# Editing a minibinder against a Cohaesibacter Hpt domain-containing protein

The target is an Hpt domain-containing protein from Cohaesibacter.

Target sequence: MIDQLRKLIARHCETLQREVRGIEQNVAAILEADEPSSDLVQQTIAKAHKLKGGSGTIGFQDISETAAGLERALKMVAQLSGPLPVEVKDEIARLFAMLADLIRTVQPEQSDLFNVQLPTDVQTPVQVEEAPVPRGPDQMRSVS

Starting binder: SRAEVFEEFARKFSERNSDKESRAMFLSYYVGILEAPSLAEAEAYLRQALEQARDNPALREGLEEYFRAYRRAALAEQ

A model of the two together, with the target as the first chain:
């Protein structure tokens, strides 16, 4: 049980790295454009939102908070008309640089969930594997 | 797919719950269900999770909702 969670966290680190590289490509295009397309900005918002949710889910709070900041900054871009102010570009570049720095050194052990101690029932479920036999009907009759 | 069901439910649970022990416990059961070799073994993981959440009806309901979506996805996959 706990080994499965740790394996998931380790596999997801690779996913997070891939997601950040995808965000990098879009951010670079946004920063180089005079007026980035609405479609590019919306795609990047969606990627930042996914990164925020996924990294938060598996306990990478710093990555999740940074992705949330980037999402908010990109939502502000979506509301602007004309060339992006240099201050907005600088904020997006700063937030992405923070994100890139975090992901460059990401390790499974940095997850808030990696070393959480679980209740004994979760840690030692090996007593008897009678999972195929349903017990729900008997329990449902006794609970009302 | 089952993987998509897992990601959706794990994210929603994490957004609603900040307690690390609760998150680790229920994420472990979600992963156990996702990677179970059969529906029967997935149901065994559900039963264990429900025992841990016996004093929290909202969490019990969330786990049961996840398993229903997981089973629907598993049956749709060949």
């Amino acid at each position: 049980m706990i080994d499965q969670l740790r394996k998931l966290i380790a596999r997801h680190c690779e996913t997070l790295q891939r997601e950040v590289r995808g965000i990098e490509q879009n951010v670079a295009a946004i920063l180089e454009a005079d007026e980035p397309s609405s479609d590019l900005v919306q795609q990047t918002i969606a990627k930042a939102h996914k990164l925020k949710g996924g990294s938060g889910t598996i306990g990478f709070q710093d990555i999740s908070e940074t992705a949330a900041g980037l999402e908010r900054a990109l939502k502000m871009v979506a509301q602007l008309s004309g060339p992006l102010p240099v201050e907005v570009k600088d904020e997006i570049a700063r937030l992405f640089a923070m994100l890139a720095d975090l992901i460059r050194t990401v390790q499974p052990e940095q997850s808030d969930l990696f070393n959480v101690q679980l209740p004994t029932d979760v840690q030692t479920p090996v007593q008897v594997e009678e999972a195929p036999v349903p017990r729900g009907p008997d329990q449902m009759r006794s609970v009302s | 797919s089952r993987a998509e069901v897992f990601e959706e439910f794990a994210r929603k649970f994490s957004e609603r719950n900040s307690d690390k022990e609760s998150r680790a416990m229920f994420l472990s059961y979600y992963v156990g269900i996702l990677e179970a070799p059969s529906l029967a073994e997935a149901e065994a993981y559900l039963r264990q999770a429900l025992e841990q959440a016996r004093d929290n009806p909202a969490l019990r309901e969330g786990l049961e909702e996840y398993f229903r979506a997981y089973r629907r996805a598993a049956l749709a996959e060949q």

All structures and binding effects described here are computed predictions, not measurements.

## The middle of helix 2 and its neighbours

Round 1. What do R11L in helix 1, and L27M and S28L in helix 2, do to the starting binder?

Prediction: The variant is predicted to bind worse, so the start remains the working design. Arg11, Leu27 and Ser28 originally rest against the target's Gly53, Leu5 and Met1, respectively. The edited binder cannot be placed reliably, and no single edit can be blamed.

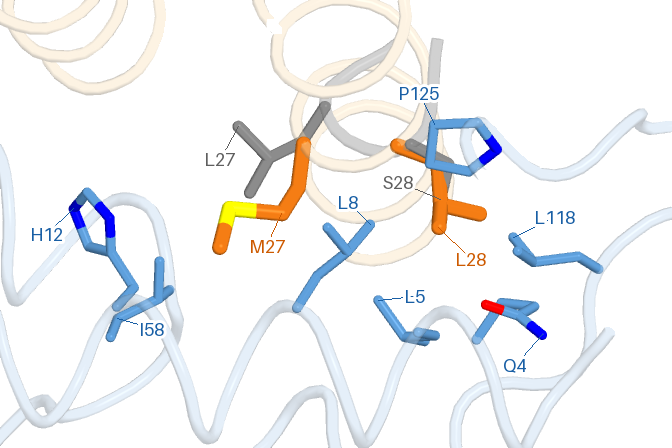
L27M and S28L near target Leu5, Leu8 and Ile58, with old side chains in gray, new ones in orange and target residues in blue. Each close-up shows one of several predicted models, with close polar atoms joined by dashes; the description keeps to bonds found in a majority of the models.

Round 2. Does Q48F, an aromatic ring on helix 3, make a difference?

Prediction: Predicted binding is about the same, and the edit is not kept. Gln48 has no lasting partner, whereas Phe48 lies against target Val126 in a shifted pose. An added hydrophobic contact need not bring a gain.

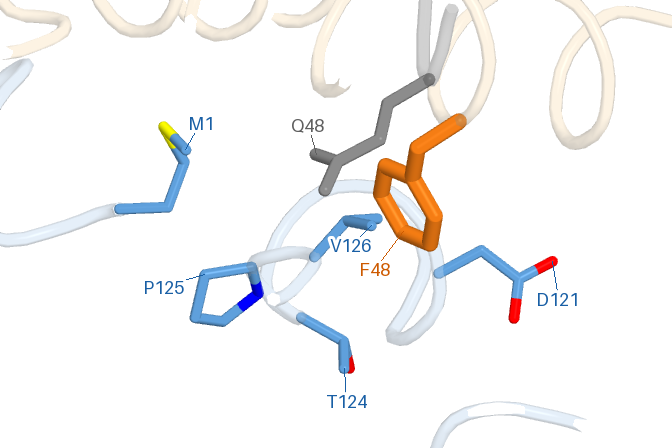
Q48F with target Met1, Pro125 and Val126.

Round 3. What about G32E in helix 2, with Y45A and R47E in helix 3?

Prediction: The set is predicted to be harmless, but is not carried forward. Ala45 gives up the tyrosine's packing against target Met1, Glu32 only grazes that methionine, and position 47 stays out of contact. As the binder shifts, its Met25 trades target Val122 for Leu118. The Tyr45 ring appears dispensable here.

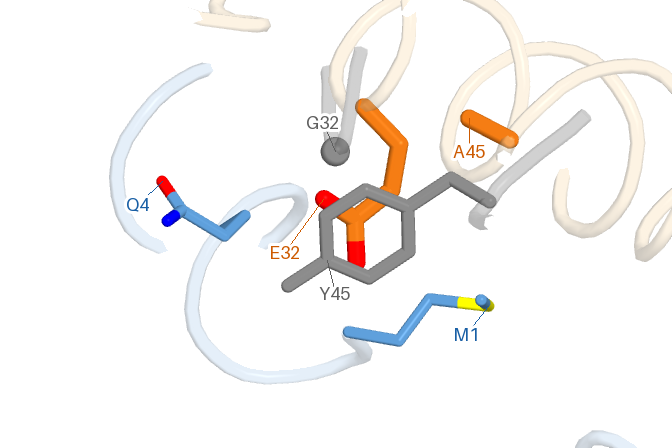
G32E and Y45A with target Met1 and Gln4.

## Along helix 2

Round 4. How does the binder respond to K20L, early in helix 2?

Prediction: There is a predicted gain, and K20L enters the working design. Both lysine and leucine sit against Asp112 in a target loop, so the contacts alone do not explain it. The lysine shows no salt bridge to that aspartate, and a compact nonpolar side chain may better suit a spot beside target Leu113 and Val116.

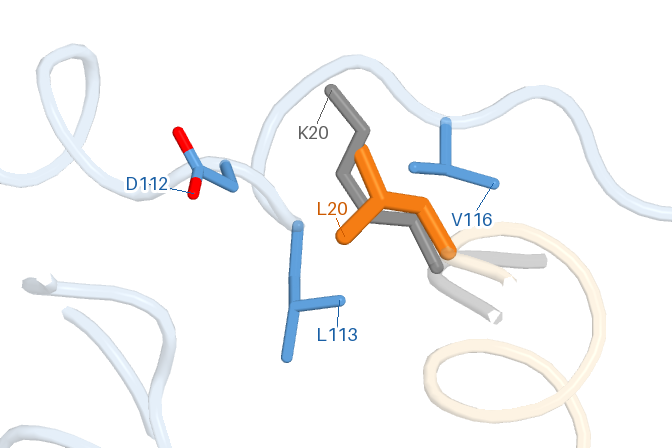
K20L with target Asp112, Leu113 and Val116.

Round 5. What follows from M25R, a positive charge further along the helix?

Prediction: The predicted effect is neutral, so Met25 stays. The methionine only brushes target Leu118, while the arginine leans on target Pro119. In the altered pose, binder Leu27 gains target Leu8, but binder Gln52 loses its hydrogen bond to the backbone of target Asp121. These changes may offset each other.

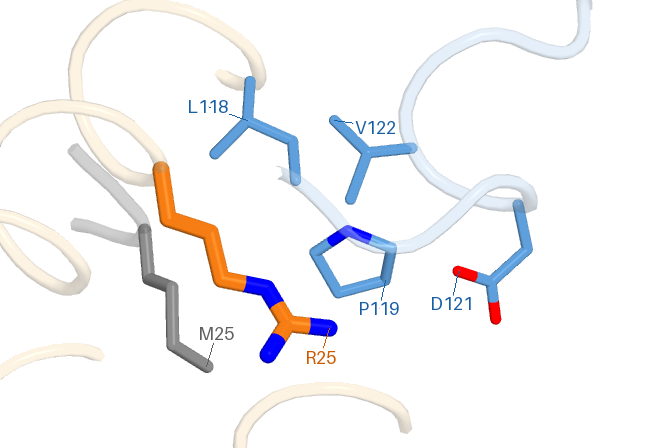
M25R with target Leu118, Pro119 and Asp121.

Round 6. How does R11L fare alongside S28Y and G32T?

Prediction: The result is a predicted loss, and all three are dropped. Leu11 settles on target Gly53 and Tyr28 on target Met1, where their predecessors made only glancing contacts, and Thr32 has no regular partner. The binder moves, its Leu27 gaining target Leu8 and Ile58 while its Val31 and Gln52 stop packing against target Gln4 and Asp121. The new packing may not repay what it displaces.

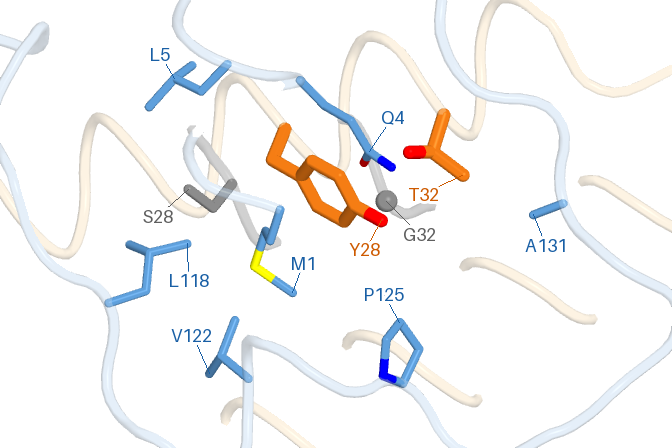
S28Y and G32T with target Met1, Gln4 and Leu5.

## Helix 3 and the target's C-terminal stretch

Round 7. What happens with A10N in helix 1, plus Y45W and Q48N in helix 3?

Prediction: This variant is predicted to bind far worse and is set aside. Beforehand, Tyr45 lies against target Met1 and Pro125, Ala10 skims target Thr57, and Gln48 skims target Asp121 and Gln127. No dependable pose emerges afterwards. Crowding by the larger Asn10 or Trp45 is possible, but the cause is unresolved.

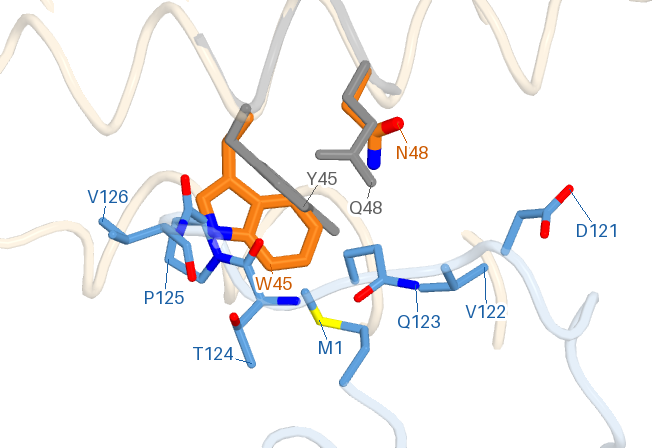
Y45W and Q48N, with the variant laid onto the earlier design's pose, near target Met1, Asp121 and Pro125.

Round 8. Does shortening an acidic side chain with E41D matter?

Prediction: The edit is predicted to be harmless, with no gain, so Glu41 stays. Its faint contact with target Val126 disappears, as does the hydrogen bond from binder Gln52 to the backbone of target Asp121. Neither seems essential.

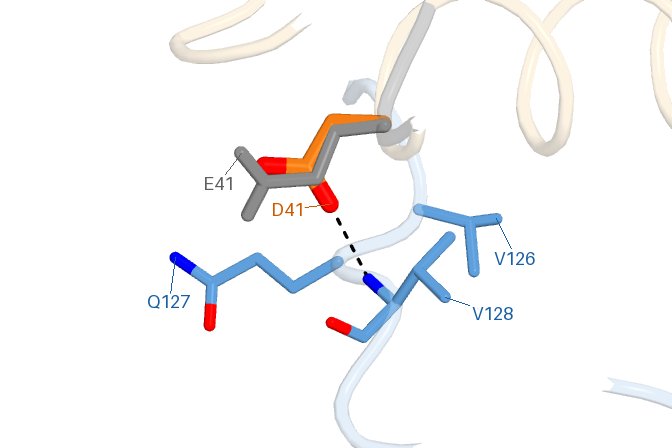
E41D, with the old binder laid onto the new pose, near target Val126, Gln127 and Val128.

## Helices 1 and 2 around target Thr57 and Leu113

Round 9. What does A24M, a longer hydrophobic side chain in helix 2, do?

Prediction: The predicted loss is large, and Ala24 stays. The alanine nestles against target Val116, whereas methionine meets target Leu113 and the binder shifts. Binder Leu20 picks up Val116, but Tyr29 loses target Val122, and Gln52 loses both its packing and its hydrogen bond with target Asp121. The likely reading is that a small residue lets the helix sit close, while a long one disturbs contacts well beyond itself.

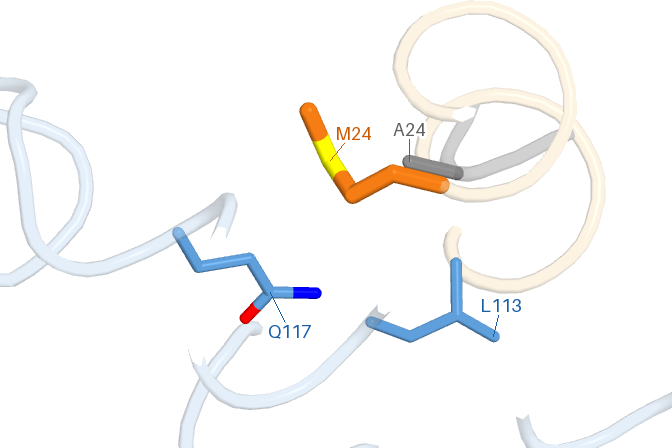
A24M, with the old binder laid onto the new pose, near target Leu113 and Gln117.

Round 10. How do F6K in helix 1 and R23M in helix 2 work together?

Prediction: They are predicted to be very harmful and are not kept. Phe6 normally covers target Leu8, and Arg23 donates hydrogen bonds to the backbone of target Gly56 and Thr57. The variant has no trustworthy placement. Either edit could be responsible, since lysine brings charge to a nonpolar contact and methionine's side chain cannot donate those bonds.

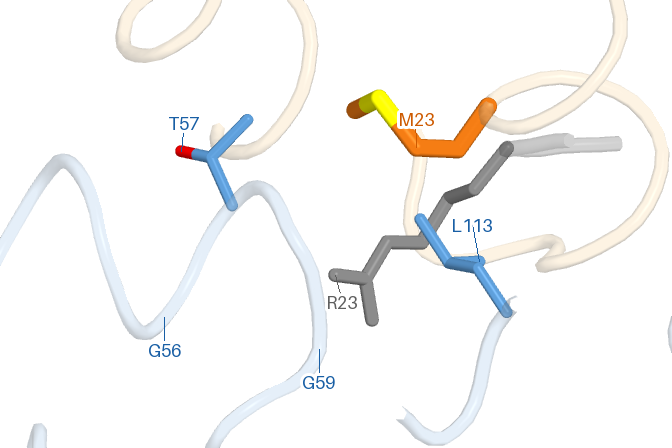
R23M with target Gly56, Thr57 and Leu113.

Round 11. What comes of A10S in helix 1, with E21P and Y30G in helix 2?

Prediction: The predicted gain is large, and all three join the working design. Glu21 only skirts target Val116, Gln117 and Leu118, while Pro21 rests on Val116. Position 10 still grazes target Thr57, and position 30 still lacks a partner. In the new pose, binder Leu27 gains target Leu8, and Gln52 exchanges its hydrogen bond to target Asp121 for packing against Val122. Proline is often accepted near the start of a helix, and its ring may suit valine better than a charge does, but its contribution is not isolated.

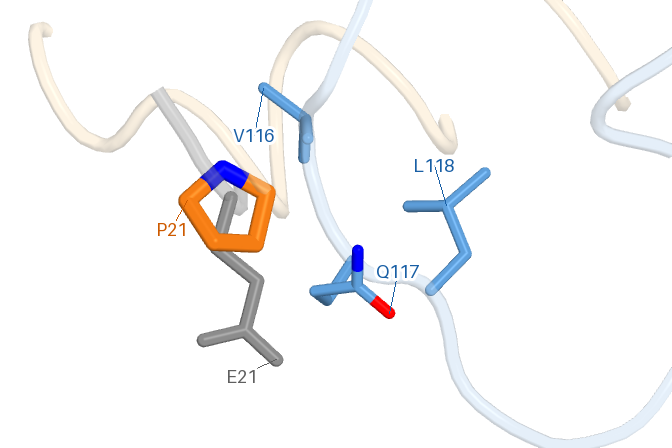
E21P with target Val116, Gln117 and Leu118.

Round 12. Where do L20W, R23Q and M25L, all in helix 2, lead?

Prediction: The predicted effect is strongly negative, leaving the working design unchanged. Trp20 keeps leucine's partners, target Asp112 and Leu113, and adds Gly59, Gln61 and a hydrogen bond to Asp112. Leu25 firms up light contacts with target Leu118 and Pro119. Gln23 bonds to the backbone of target Thr57 instead of Gly56 and meets Leu113, and the pose moves. The richer contacts do not explain the loss, though removing Arg23 may contribute.

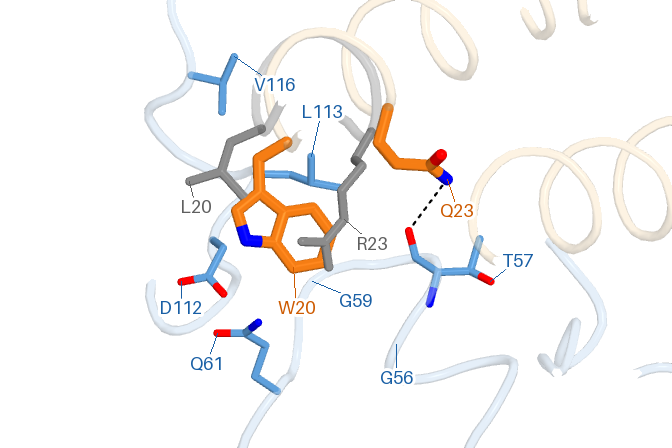
L20W and R23Q with target Gly56, Thr57, Asp112 and Leu113.

Round 13. What if R23I is paired with E35Y, at the far end of helix 2?

Prediction: The pair is predicted to bind much worse and is discarded. Ile23 reaches target Leu113 but cannot replace arginine's hydrogen bond to target Gly56. Position 35 swaps slight contacts with target Gln4 and Arg11 for equally slight ones with Val126 and Val128, and the shifted binder's Gln52 leaves target Val122. The missing hydrogen bond is again a suspect.

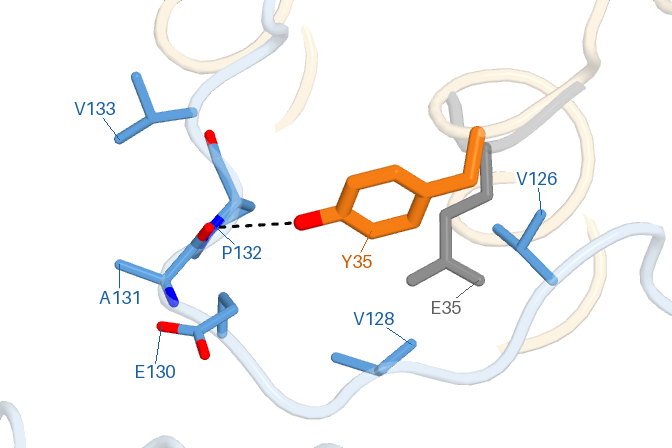
E35Y, with the old binder laid onto the new pose, near target Val126 and Val128.

Round 14. What is the effect of R11M with L27V?

Prediction: A large predicted loss means neither is kept. Met11 lies on target Gly53 just as the arginine does. Leu27, however, fits against target Leu5 and Leu8, which the shorter valine scarcely reaches. The pose changes, separating binder Ala24 and Gln52 from target Leu118 and Val122. Underfilling the hydrophobic patch is a plausible cause, although R11M may share the blame.

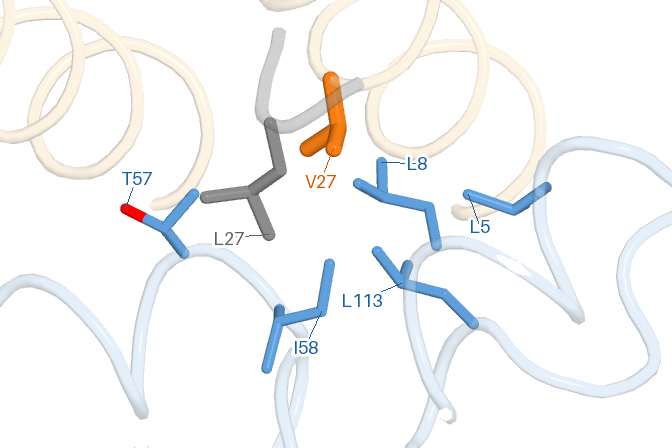
L27V with target Leu5, Leu8 and Ile58.

Round 15. How do two larger side chains in helix 2, L20Y and V31L, fare?

Prediction: Their predicted effect is negative, and the working design stands. Tyr20 retains target Asp112 and Leu113 and adds a hydrogen bond to the aspartate. Leu31, like valine, meets target Gln4 and Leu8. Yet the binder shifts and its Ala24 loses target Leu118, suggesting that extra bulk unsettles the helix.

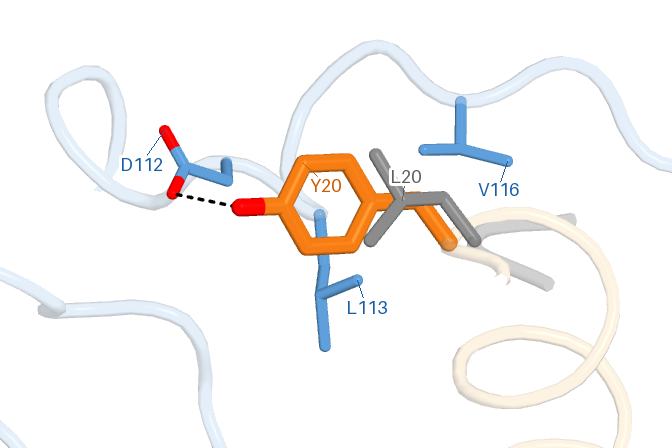
L20Y with target Asp112, Leu113 and Val116.

Round 16. What do S14G in helix 1, and A24L and Y29Q in helix 2, bring?

Prediction: Together they are predicted to be highly harmful, and none is adopted. In the working design, Ser14 hydrogen-bonds to target Thr57, Ala24 sits against target Val116 and Leu118, and Tyr29 covers target Val122. The variant's position is too uncertain to read. Bulk at position 24 would fit round 9, but a hydroxyl and an aromatic ring are also removed.

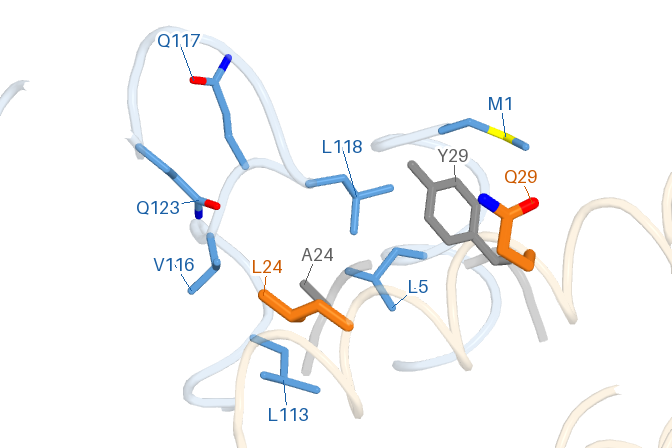
A24L and Y29Q with target Leu113, Val116 and Leu118.

Round 17. What does L20W do on its own?

Prediction: It is predicted to bind worse, so Leu20 stays. Tryptophan adds target Gly59 to the existing Asp112 and Leu113 contacts, but the binder moves, taking Ala24 off target Leu118 and Gln52 off target Val122. As with tyrosine, a large ring here seems to gain local contact at the expense of the wider fit.

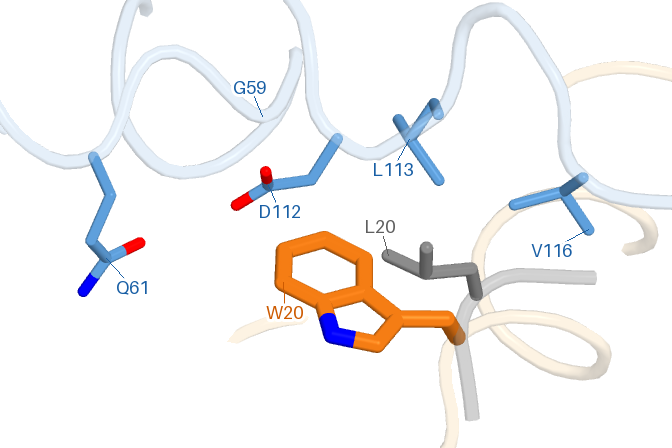
L20W with target Gly59, Asp112 and Leu113.

## The target stretch from Val116 to Val126

Round 18. How does A24K combine with Q48L and Q52W in helix 3?

Prediction: The combination gives a large predicted loss and is dropped. Before the edits, Ala24 contacts target Val116 and Leu118, Gln52 rests on target Val122, and Gln48 brushes target Val122 and Gln123. The variant yields no reliable complex. A long, charged lysine probably suits alanine's snug nonpolar site poorly, though the helix 3 edits may matter too.

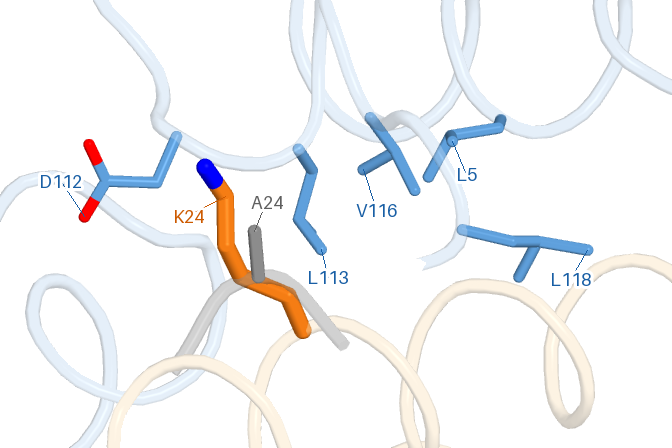
A24K with target Leu113, Val116 and Leu118.

Round 19. What results from F9E in helix 1 and Y45M in helix 3?

Prediction: The pair is predicted to be helpful, and both enter the working design. Position 9 has no stable target contact before or after. As the pose adjusts, position 45 trades a light touch on target Val122 for one on Val126. These contacts do not explain the gain or single out either edit.

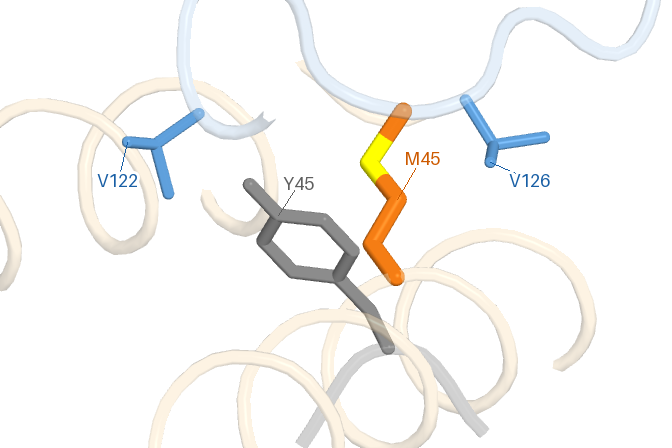
Y45M with target Val122 and Val126.

## The whole interface

The best design overall carries F9E, A10S, K20L, E21P, Y30G and Y45M. It is predicted to bind far better than the start, and its interface is modelled with confidence.

Final binder: SRAEVFEEESRKFSERNSDLPSRAMFLSYGVGILEAPSLAEAEAMLRQALEQARDNPALREGLEEYFRAYRRAALAEQ

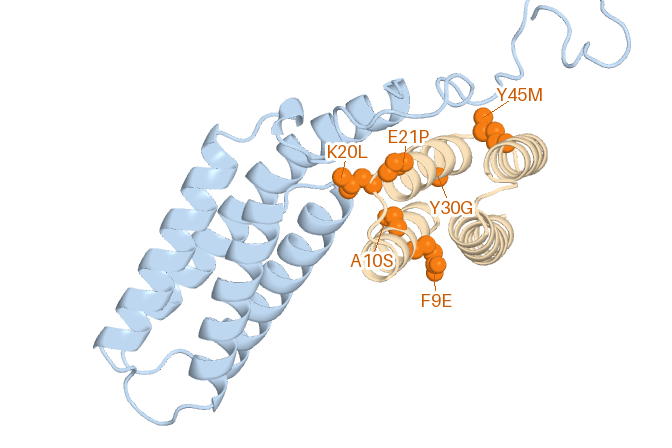
The final complex, with the target in pale blue, the binder in pale orange and side chains that differ from the start as orange spheres.

The predictions favor a binder whose helix 2 carries the interface with closely fitted side chains. Against target Asp112 and Leu113, they prefer Leu20 to lysine or a large aromatic ring. Against target Val116, they prefer a small Ala24. Single edits support both preferences. Combined edits also point to Pro21 beside target Val116, Arg23 donating hydrogen bonds to the backbone of target Gly56 and Thr57, and a hydrophobic Leu27 long enough to reach target Leu5 and Leu8.

Around this core, the favored design keeps aromatic Phe6 and Tyr29 on target Leu8 and Val122, Arg11 on target Gly53, Ser14 on target Thr57 and Val31 on target Gln4, while Glu7 forms a salt bridge with target Lys50. Binder positions 25, 41, 45 and 48 accept some variation. The predictions argue against enlarging positions 20 or 24 and, less directly, against replacing Arg23 or shortening Leu27. They also warn against judging an edit by its new contacts without checking what the rest of the binder loses.